# Varying a minibinder against a Veillonella oxidoreductase

The starting design was a 69-residue minibinder directed at an NAD(P)-dependent oxidoreductase from Veillonella, or possibly one domain of that enzyme. Every structure and binding outcome described here was computed, and none was measured.

Target sequence: ELTQFDVVVNATSAFTPDMYHLPADLTLLLVKALANTNTRLIAIGGAGSLYVDEDHTVELNDTPEFPPEFLVRSKTHGKSDDILRKFSNVDWTMFTPPPILDAEGPESNDYILGNENVILNKEGKPYLSYATFAQILVDEINNHKFGRQRFTAVQN

Starting design: QDVLGADGSKNPPAVMRAIVKEVLRRLREEAGTADLFDDDDLEVVNPNGQPILIIPSDSEEEVMRALRQ

Predicted complex (target, then binder):
Amino acid sequence: ELTQFDVVVNATSAFTPDMYHLPADLTLLLVKALANTNTRLIAIGGAGSLYVDEDHTVELNDTPEFPPEFLVRSKTHGKSDDILRKFSNVDWTMFTPPPILDAEGPESNDYILGNENVILNKEGKPYLSYATFAQILVDEINNHKFGRQRFTAVQN
Amino acid sequence: QDVLGADGSKNPPAVMRAIVKEVLRRLREEAGTADLFDDDDLEVVNPNGQPILIIPSDSEEEVMRALRQ
Repeated sequence: ELTQFDVVVNATSAFTPDMYHLPADLTLLLVKALANTNTRLIAIGGAGSLYVDEDHTVELNDTPEFPPEFLVRSKTHGKSDDILRKFSNVDWTMFTPPPILDAEGPESNDYILGNENVILNKEGKPYLSYATFAQILVDEINNHKFGRQRFTAVQN
Repeated sequence: QDVLGADGSKNPPAVMRAIVKEVLRRLREEAGTADLFDDDDLEVVNPNGQPILIIPSDSEEEVMRALRQ
């Protein structure tokens, strides 16, 4: 049973169109199973759902620079975010990576945390390496800082 | 150059599997359990003995299997 876990991480994503719904469908199952329990739920978001405006009305995937071939996948993944935000009786956290993820980049302890908006590092780039992503996710698993919040990160 | 992170990459499940593999490696190392689990286990115990479940799959069958555990 899921309540035997202290933390459940939904890191699902989809390559093919027939699976685009998986992150949201799993999120719905998880919030129903974990409602009113002490088990934490961490969901990995998609960078397209980060906001670019202060009023939080324009997502990155709403902008002209967002590649249209990824729009349906990005919007469908964002339904997971919408589900999480509706559940005040689940201890959820969303960790949304920035638009630039780098498999080969260095691990760094010099990173900046943000919340709902696309943020930039000191060089003006929304950049994070896989190694630093993993470091930050492990830190959140171990140190629970973002209860019922979305956060993002970039590194210098 | 990837502008869109995981949800905008050419192969999002491959991105997420690589990151999850590293997360699991670190958690198992912290817990001292690296030898007790193989790479396809979806459960890890952190240093305080707390069980953690990570679901990285793009397959409905793998997700249902993880939920049965």

The binder sat on the target in three main ways. Its N-terminal loop lay near target Pro99 and residues Gly46 to Gly48. Its first helix rested against the target helix running from Tyr130 to Asn142. Its second strand paired, backbone to backbone, with the target segment from Asp6 to Thr12, while its second helix added contacts nearby.

Each variant was made from, and compared with, the best design so far, called the template. All changes were in the binder.

## p.Ile55Arg

The variant p.Ile55Arg was strongly disfavored by the calculation. In the template's second strand, Ile55 formed backbone hydrogen bonds with target Val9, Ala11 and Thr12, and its side chain met target Leu26. With arginine, the binder could not be placed reliably. A long, charged side chain was probably a poor match for this nonpolar spot.

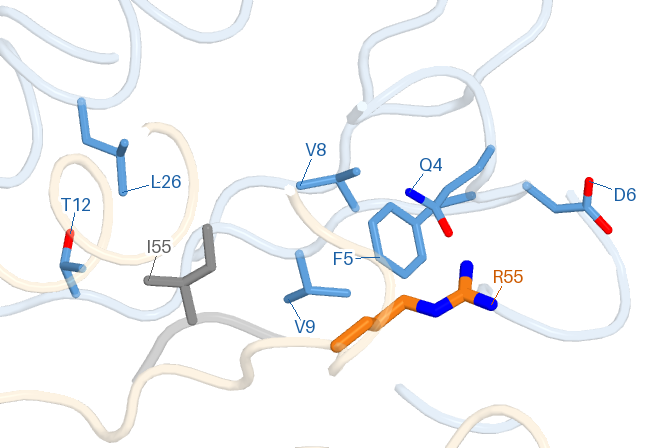
The p.Ile55Arg variant laid onto the template's pose near target Val8, Val9, Thr12 and Leu26, with the old side chain gray, the new one orange and target residues blue. Only one of the repeated predictions is pictured each time, with dashes for its possible hydrogen bonds; the text goes by what most predictions agree on, which may be fewer bonds.

## p.Ile19Met

With p.Ile19Met, the design underperformed by a wide margin in silico. Ile19, in the binder's first helix, had nestled against target Tyr130 and Phe133, whereas the variant gave no dependable binding arrangement. Methionine is also hydrophobic, but it is unbranched and more flexible, so shape may have mattered here.

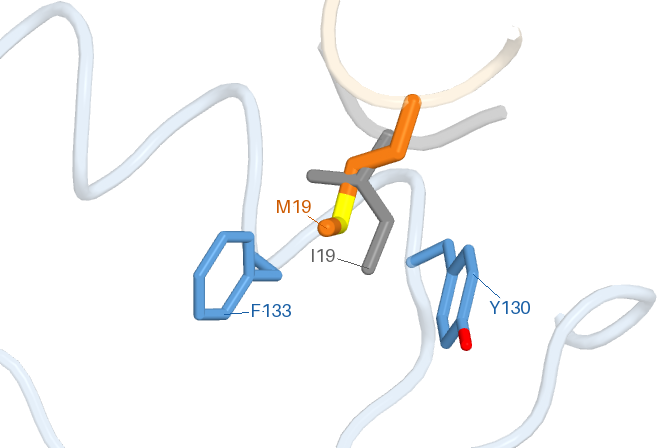
The p.Ile19Met change beside target Tyr130 and Phe133.

## p.Gln50His + p.Leu53Tyr

The calculation was essentially indifferent to p.Gln50His + p.Leu53Tyr, and the template stayed. Both positions lay in the binder's second strand. His50 kept glutamine's contact with target Asp6 and added a hydrogen bond to it. Tyr53 retained the backbone bonds to target Val7 and Val9 and the contact with Phe5, while trading Val8 for Leu2. The preserved strand pairing may explain the tolerance.

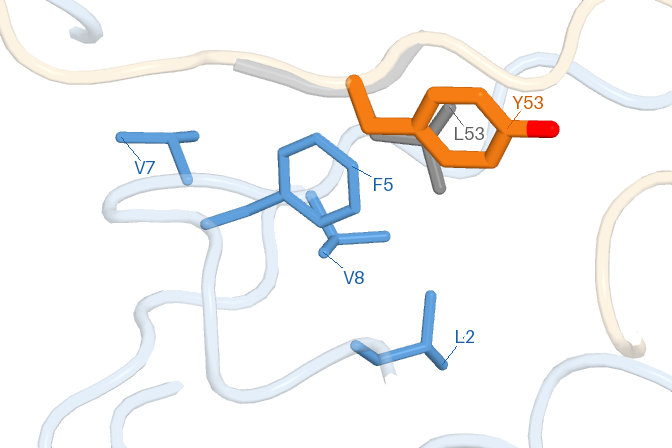
The p.Leu53Tyr change among target Leu2, Phe5, Val7 and Val8.

## p.Ile52Asp

Introducing p.Ile52Asp gave a variant that underperformed in silico. From the second strand, Ile52 had touched target Val7 and Ile141. Aspartate stayed against Val7 and hydrogen-bonded to its backbone, but lost Ile141 and brought a negative charge close to target Asp6. Lost hydrophobic contact and repulsion plausibly outweighed the new bond.

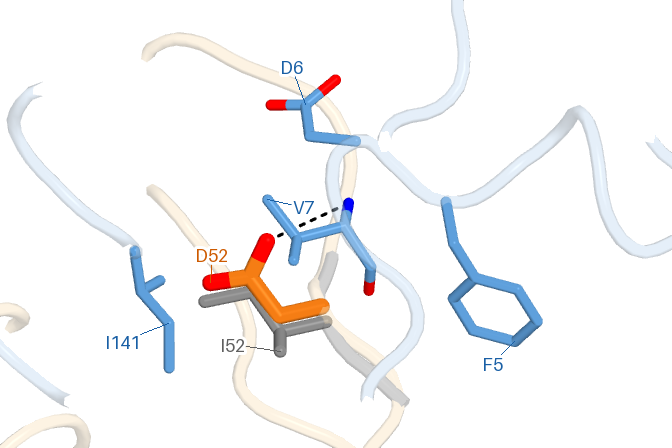
The p.Ile52Asp change with target Phe5, Asp6, Val7 and Ile141.

## p.Ala18Ser + p.Ile55Ser

The pair p.Ala18Ser + p.Ile55Ser was heavily disfavored by the calculation. Binder Ala18 had lain against target Tyr130, and binder Ile55 against target Leu26. No trustworthy complex emerged for the variant. Both changes put a hydroxyl group at a nonpolar contact, and either or both could have been responsible.

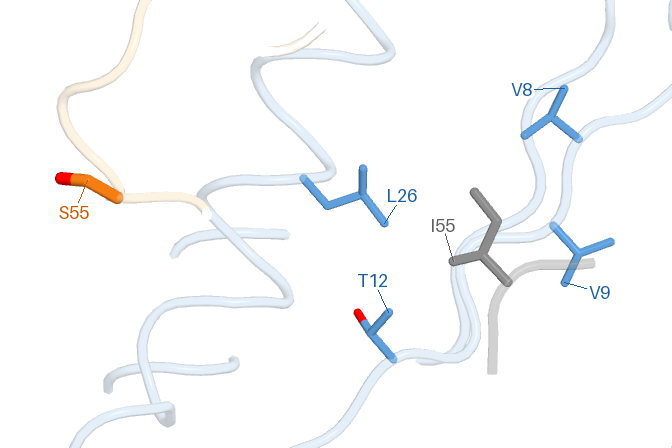
The p.Ile55Ser change, with the variant laid onto the template's pose near target Val8, Val9, Thr12 and Leu26.

## p.Leu53Val + p.Ile54Phe

Combining p.Leu53Val + p.Ile54Phe left the design about level in silico, so neither change was kept. Binder Val53 reproduced leucine's contacts with target Phe5 and Val8, along with its backbone bonds. Binder Phe54 met target Val9 just as isoleucine had. These strand positions seemed to accept hydrophobic residues of different sizes.

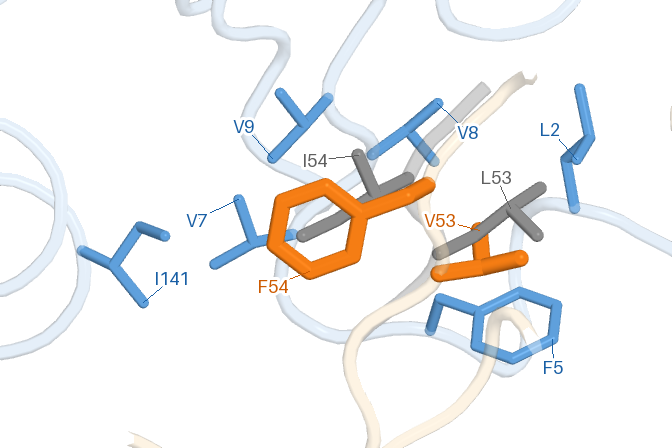
The p.Leu53Val and p.Ile54Phe changes with target Leu2, Phe5, Val7, Val8, Val9 and Ile141.

## p.Ile19Ala

The p.Ile19Ala variant underperformed severely in silico. Its position on the target was uncertain, so no new contacts could be read. Alanine was presumably too short to fill the space that binder Ile19 occupied beside target Tyr130 and Phe133. Together with the methionine result, this suggested a need for isoleucine's particular size and branching.

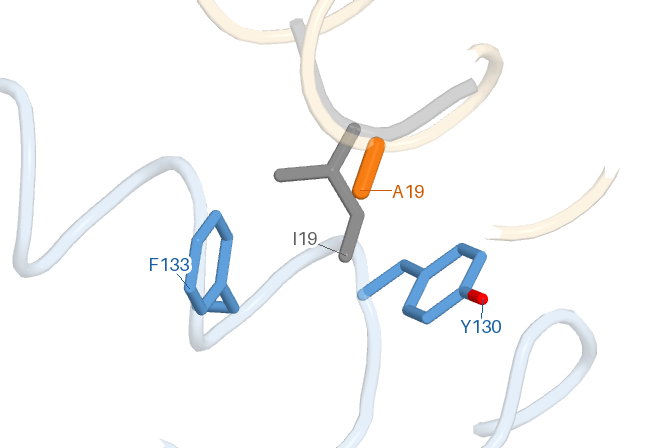
The p.Ile19Ala change beside target Tyr130 and Phe133.

## p.Ile52Phe

The calculation disfavored p.Ile52Phe. Phenylalanine kept the contact with target Val7 but lost the one with Ile141, and binder Asp7 gave up its hydrogen bond to the backbone of target Gly48. Aspartate at position 52 had also lost Ile141. Bridging the target's strand and helix therefore looked like isoleucine's job, and a larger hydrophobic group was no substitute.

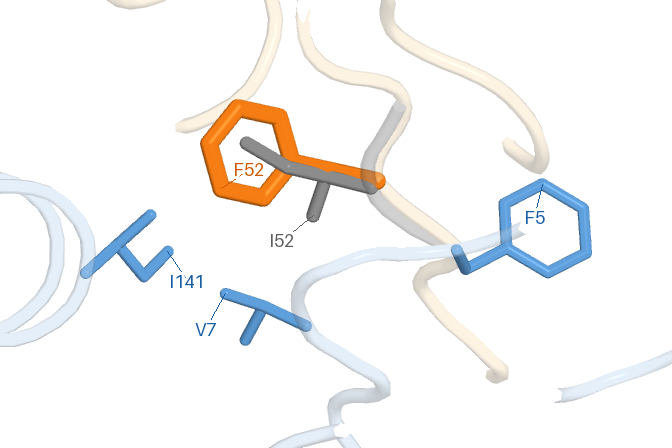
The p.Ile52Phe change near target Phe5, Val7 and Ile141.

## p.Glu30Lys + p.Ile55Trp

Together, p.Glu30Lys + p.Ile55Trp underperformed the template in silico. In the first helix, Glu30 had hydrogen-bonded to target Asn142, whereas lysine only grazed Asn142 and Val138. Binder Trp55 kept target Leu26 and also reached Leu2, Val8 and Leu30, but lost the backbone bond to Thr12. Either missing hydrogen bond might have accounted for the decline, which the broader hydrophobic contact did not prevent.

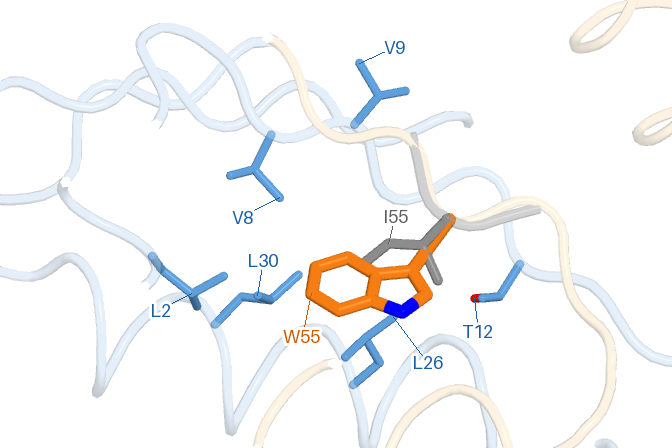
The p.Ile55Trp change among target Leu2, Val8, Val9, Thr12, Leu26 and Leu30.

## p.Ala6Gln + p.Leu27Asn

The variant p.Ala6Gln + p.Leu27Asn was sharply disfavored by the calculation. Ala6, in the binder's N-terminal loop, had only brushed target Leu101, while Leu27, in the first helix, had rested on target Val138 and Ile141. The variant yielded no reliable docking. Asparagine may have spoiled that hydrophobic patch, or glutamine may have crowded the loop, but the effects could not be separated.

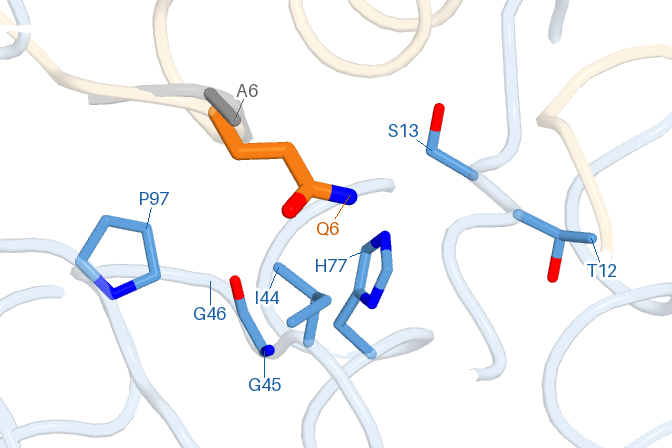
The p.Ala6Gln change near target Thr12, Ser13, Ile44, Gly45, Gly46, His77 and Pro97.

## p.Glu30Gln + p.Pro51Arg

With p.Glu30Gln + p.Pro51Arg, the design outperformed the template by a wide margin in silico and became the new template. Binder Gln30 kept the hydrogen bond to target Asn142 without glutamate's charge. In the second strand, Arg51 preserved proline's contact with target Phe5 and its backbone bond to Asp6. It also added hydrogen bonding to target Gln4 and further backbone bonding to Asp6 and Val7. Elsewhere, binder Asn46 gained a hydrogen bond to target Asn142, and binder Ile55 reached target Leu30.

Proline lacks a backbone NH and restricts the chain, so replacing it may have allowed fuller strand pairing. Neither change was tested alone, however, so the predicted gain belonged to the pair.

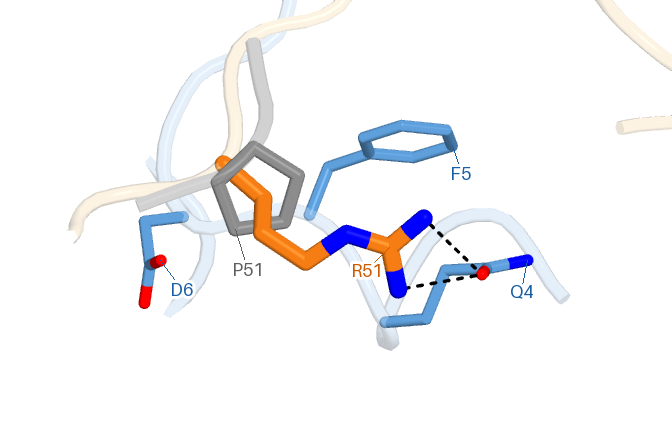
The p.Pro51Arg change alongside target Gln4, Phe5 and Asp6.

## p.Glu43Lys

The charge reversal p.Glu43Lys was neither favored nor disfavored by the calculation, and it was not kept. From the binder's first strand, lysine touched target Phe5 as glutamate had, suggesting that charge mattered little here. Binder Arg51 lost its hydrogen bond to target Gln4 at no evident cost, so that bond was probably not essential to the preceding gain.

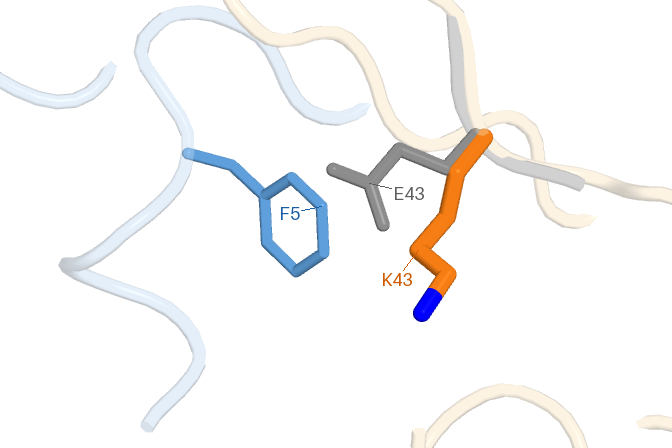
The p.Glu43Lys change next to target Phe5.

## p.Ser57Ala

The p.Ser57Ala variant outperformed the template in silico and replaced it. In the loop after the second strand, serine and alanine made the same backbone bond to target Ser13. The differences lay elsewhere: binder Glu60 gained contact with target Met19, though it also approached the like-charged Asp25, while binder Ile55 and Leu67 lost target Leu30 and Leu26, respectively. These mixed shifts did not clearly explain the improvement.

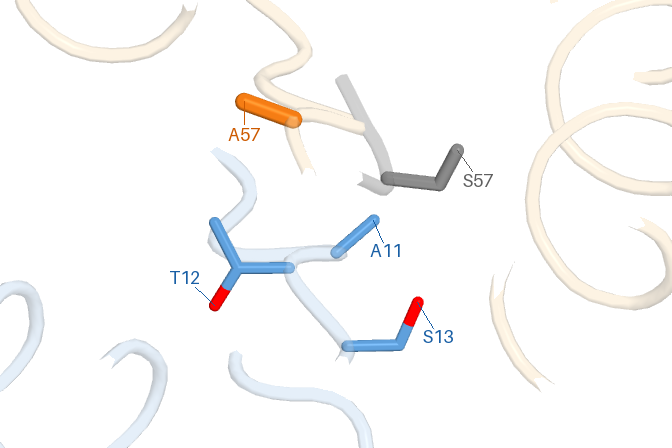
The p.Ser57Ala change near target Ala11, Thr12 and Ser13.

## p.Pro13Ala

The change p.Pro13Ala was disfavored by the calculation. Near the start of the first helix, Pro13 had fitted against target Ala14 and Phe15, but alanine only skimmed Ser13 and Phe15. Binder Pro12 picked up target Phe15 and binder Ile55 regained Leu30, while binder Glu60 moved away from target Met19 and Asp25. The proline ring likely supplied both contact surface and rigidity.

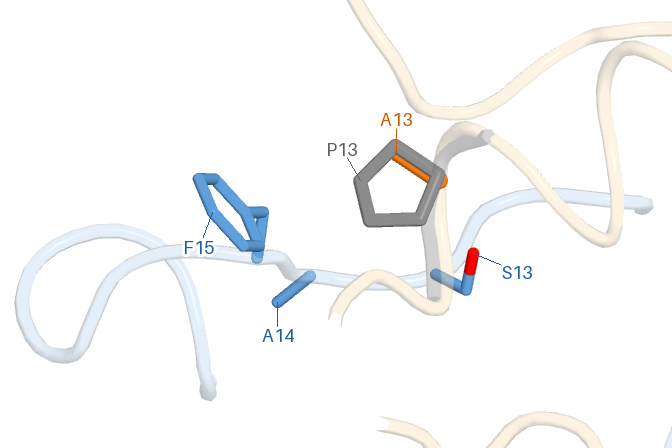
The p.Pro13Ala change beside target Ser13, Ala14 and Phe15.

## p.Pro12Leu + p.Ile55Ala

The combination p.Pro12Leu + p.Ile55Ala underperformed markedly in silico. Binder Leu12 kept proline's contact with target Arg73 and added Ser13. Binder Ala55 lost target Leu26 and the backbone bonds to Ala11 and Thr12, keeping its bond to Val9. Target Ala14, Phe15 and Met19 also lost binder contacts, despite gains at Leu22, Phe70 and Ala131. A loosened end of the strand was a plausible cause, although removing the proline may have contributed.

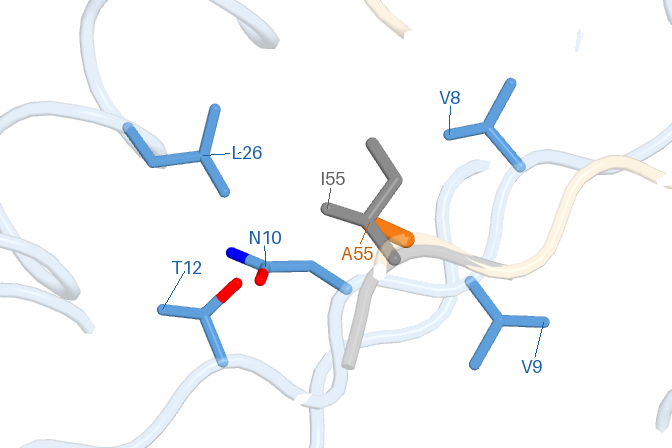
The p.Ile55Ala change with target Val8, Val9, Asn10, Thr12 and Leu26.

## p.Glu60Asp

Shortening a side chain through p.Glu60Asp was disfavored by the calculation. In the second helix, Glu60 had touched target Met19 and hydrogen-bonded to His21, despite the nearby Asp25. Aspartate made only a glancing contact with target Leu22. Binder Met16 and Val63 lost target Ala11 and Leu22, respectively, and binder Ile55 lost its backbone bond to Thr12. New contacts from binder Pro12 and Ile55 did not compensate. Since the charge was unchanged, glutamate's extra reach appeared to matter.

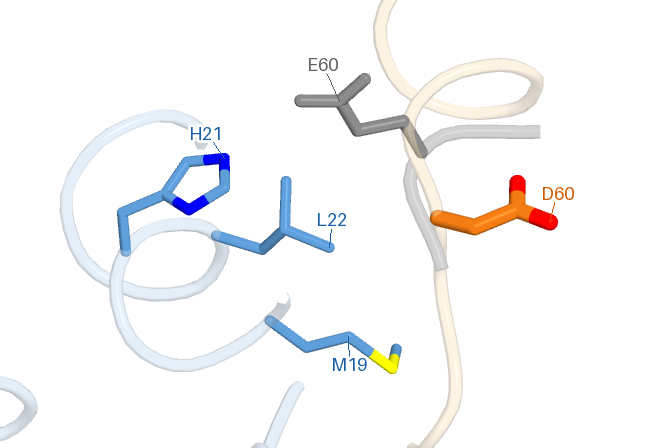
The p.Glu60Asp change near target Met19, His21 and Leu22.

## The resulting design

The best design carried p.Glu30Gln + p.Pro51Arg + p.Ser57Ala. It far outperformed the starting design in silico, and its interface was predicted with confidence.

Final sequence: QDVLGADGSKNPPAVMRAIVKEVLRRLREQAGTADLFDDDDLEVVNPNGQRILIIPADSEEEVMRALRQ

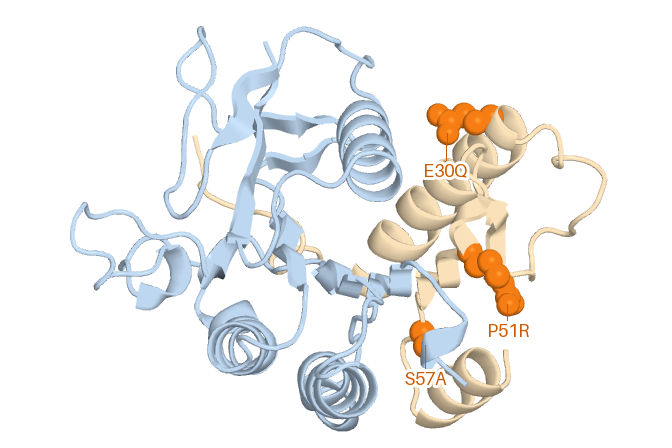
The whole final complex, with the target pale blue, the binder pale orange and the side chains that differ from the start as orange spheres.

## What this target wants from a binder

The predictions favored a binder strand paired along target Asp6 to Thr12, flanked by well-fitted hydrophobic side chains. Isoleucine was preferred at binder position 52, between target Val7 and Ile141, and at position 19, against target Tyr130 and Phe133. Every variant that replaced binder Ile55, beside target Leu26, fared worse, though only arginine was tested alone. Binder Ala18 and Leu27 also made nonpolar contacts, but the evidence for keeping them came from paired changes.

Around this core, the calculations favored binder Gln30 together with Arg51, a pair that maintained the bond to target Asn142 and extended the strand pairing. They also favored binder Pro13 against target Ala14 and Phe15, alanine at position 57, and a glutamate at position 60 long enough to reach target His21. Binder positions 43, 50, 53 and 54 tolerated the substitutions tried.

The predictions argued against putting charged or polar groups into the hydrophobic contacts, reshaping the closely fitted isoleucines, and shortening side chains that only just reach the target.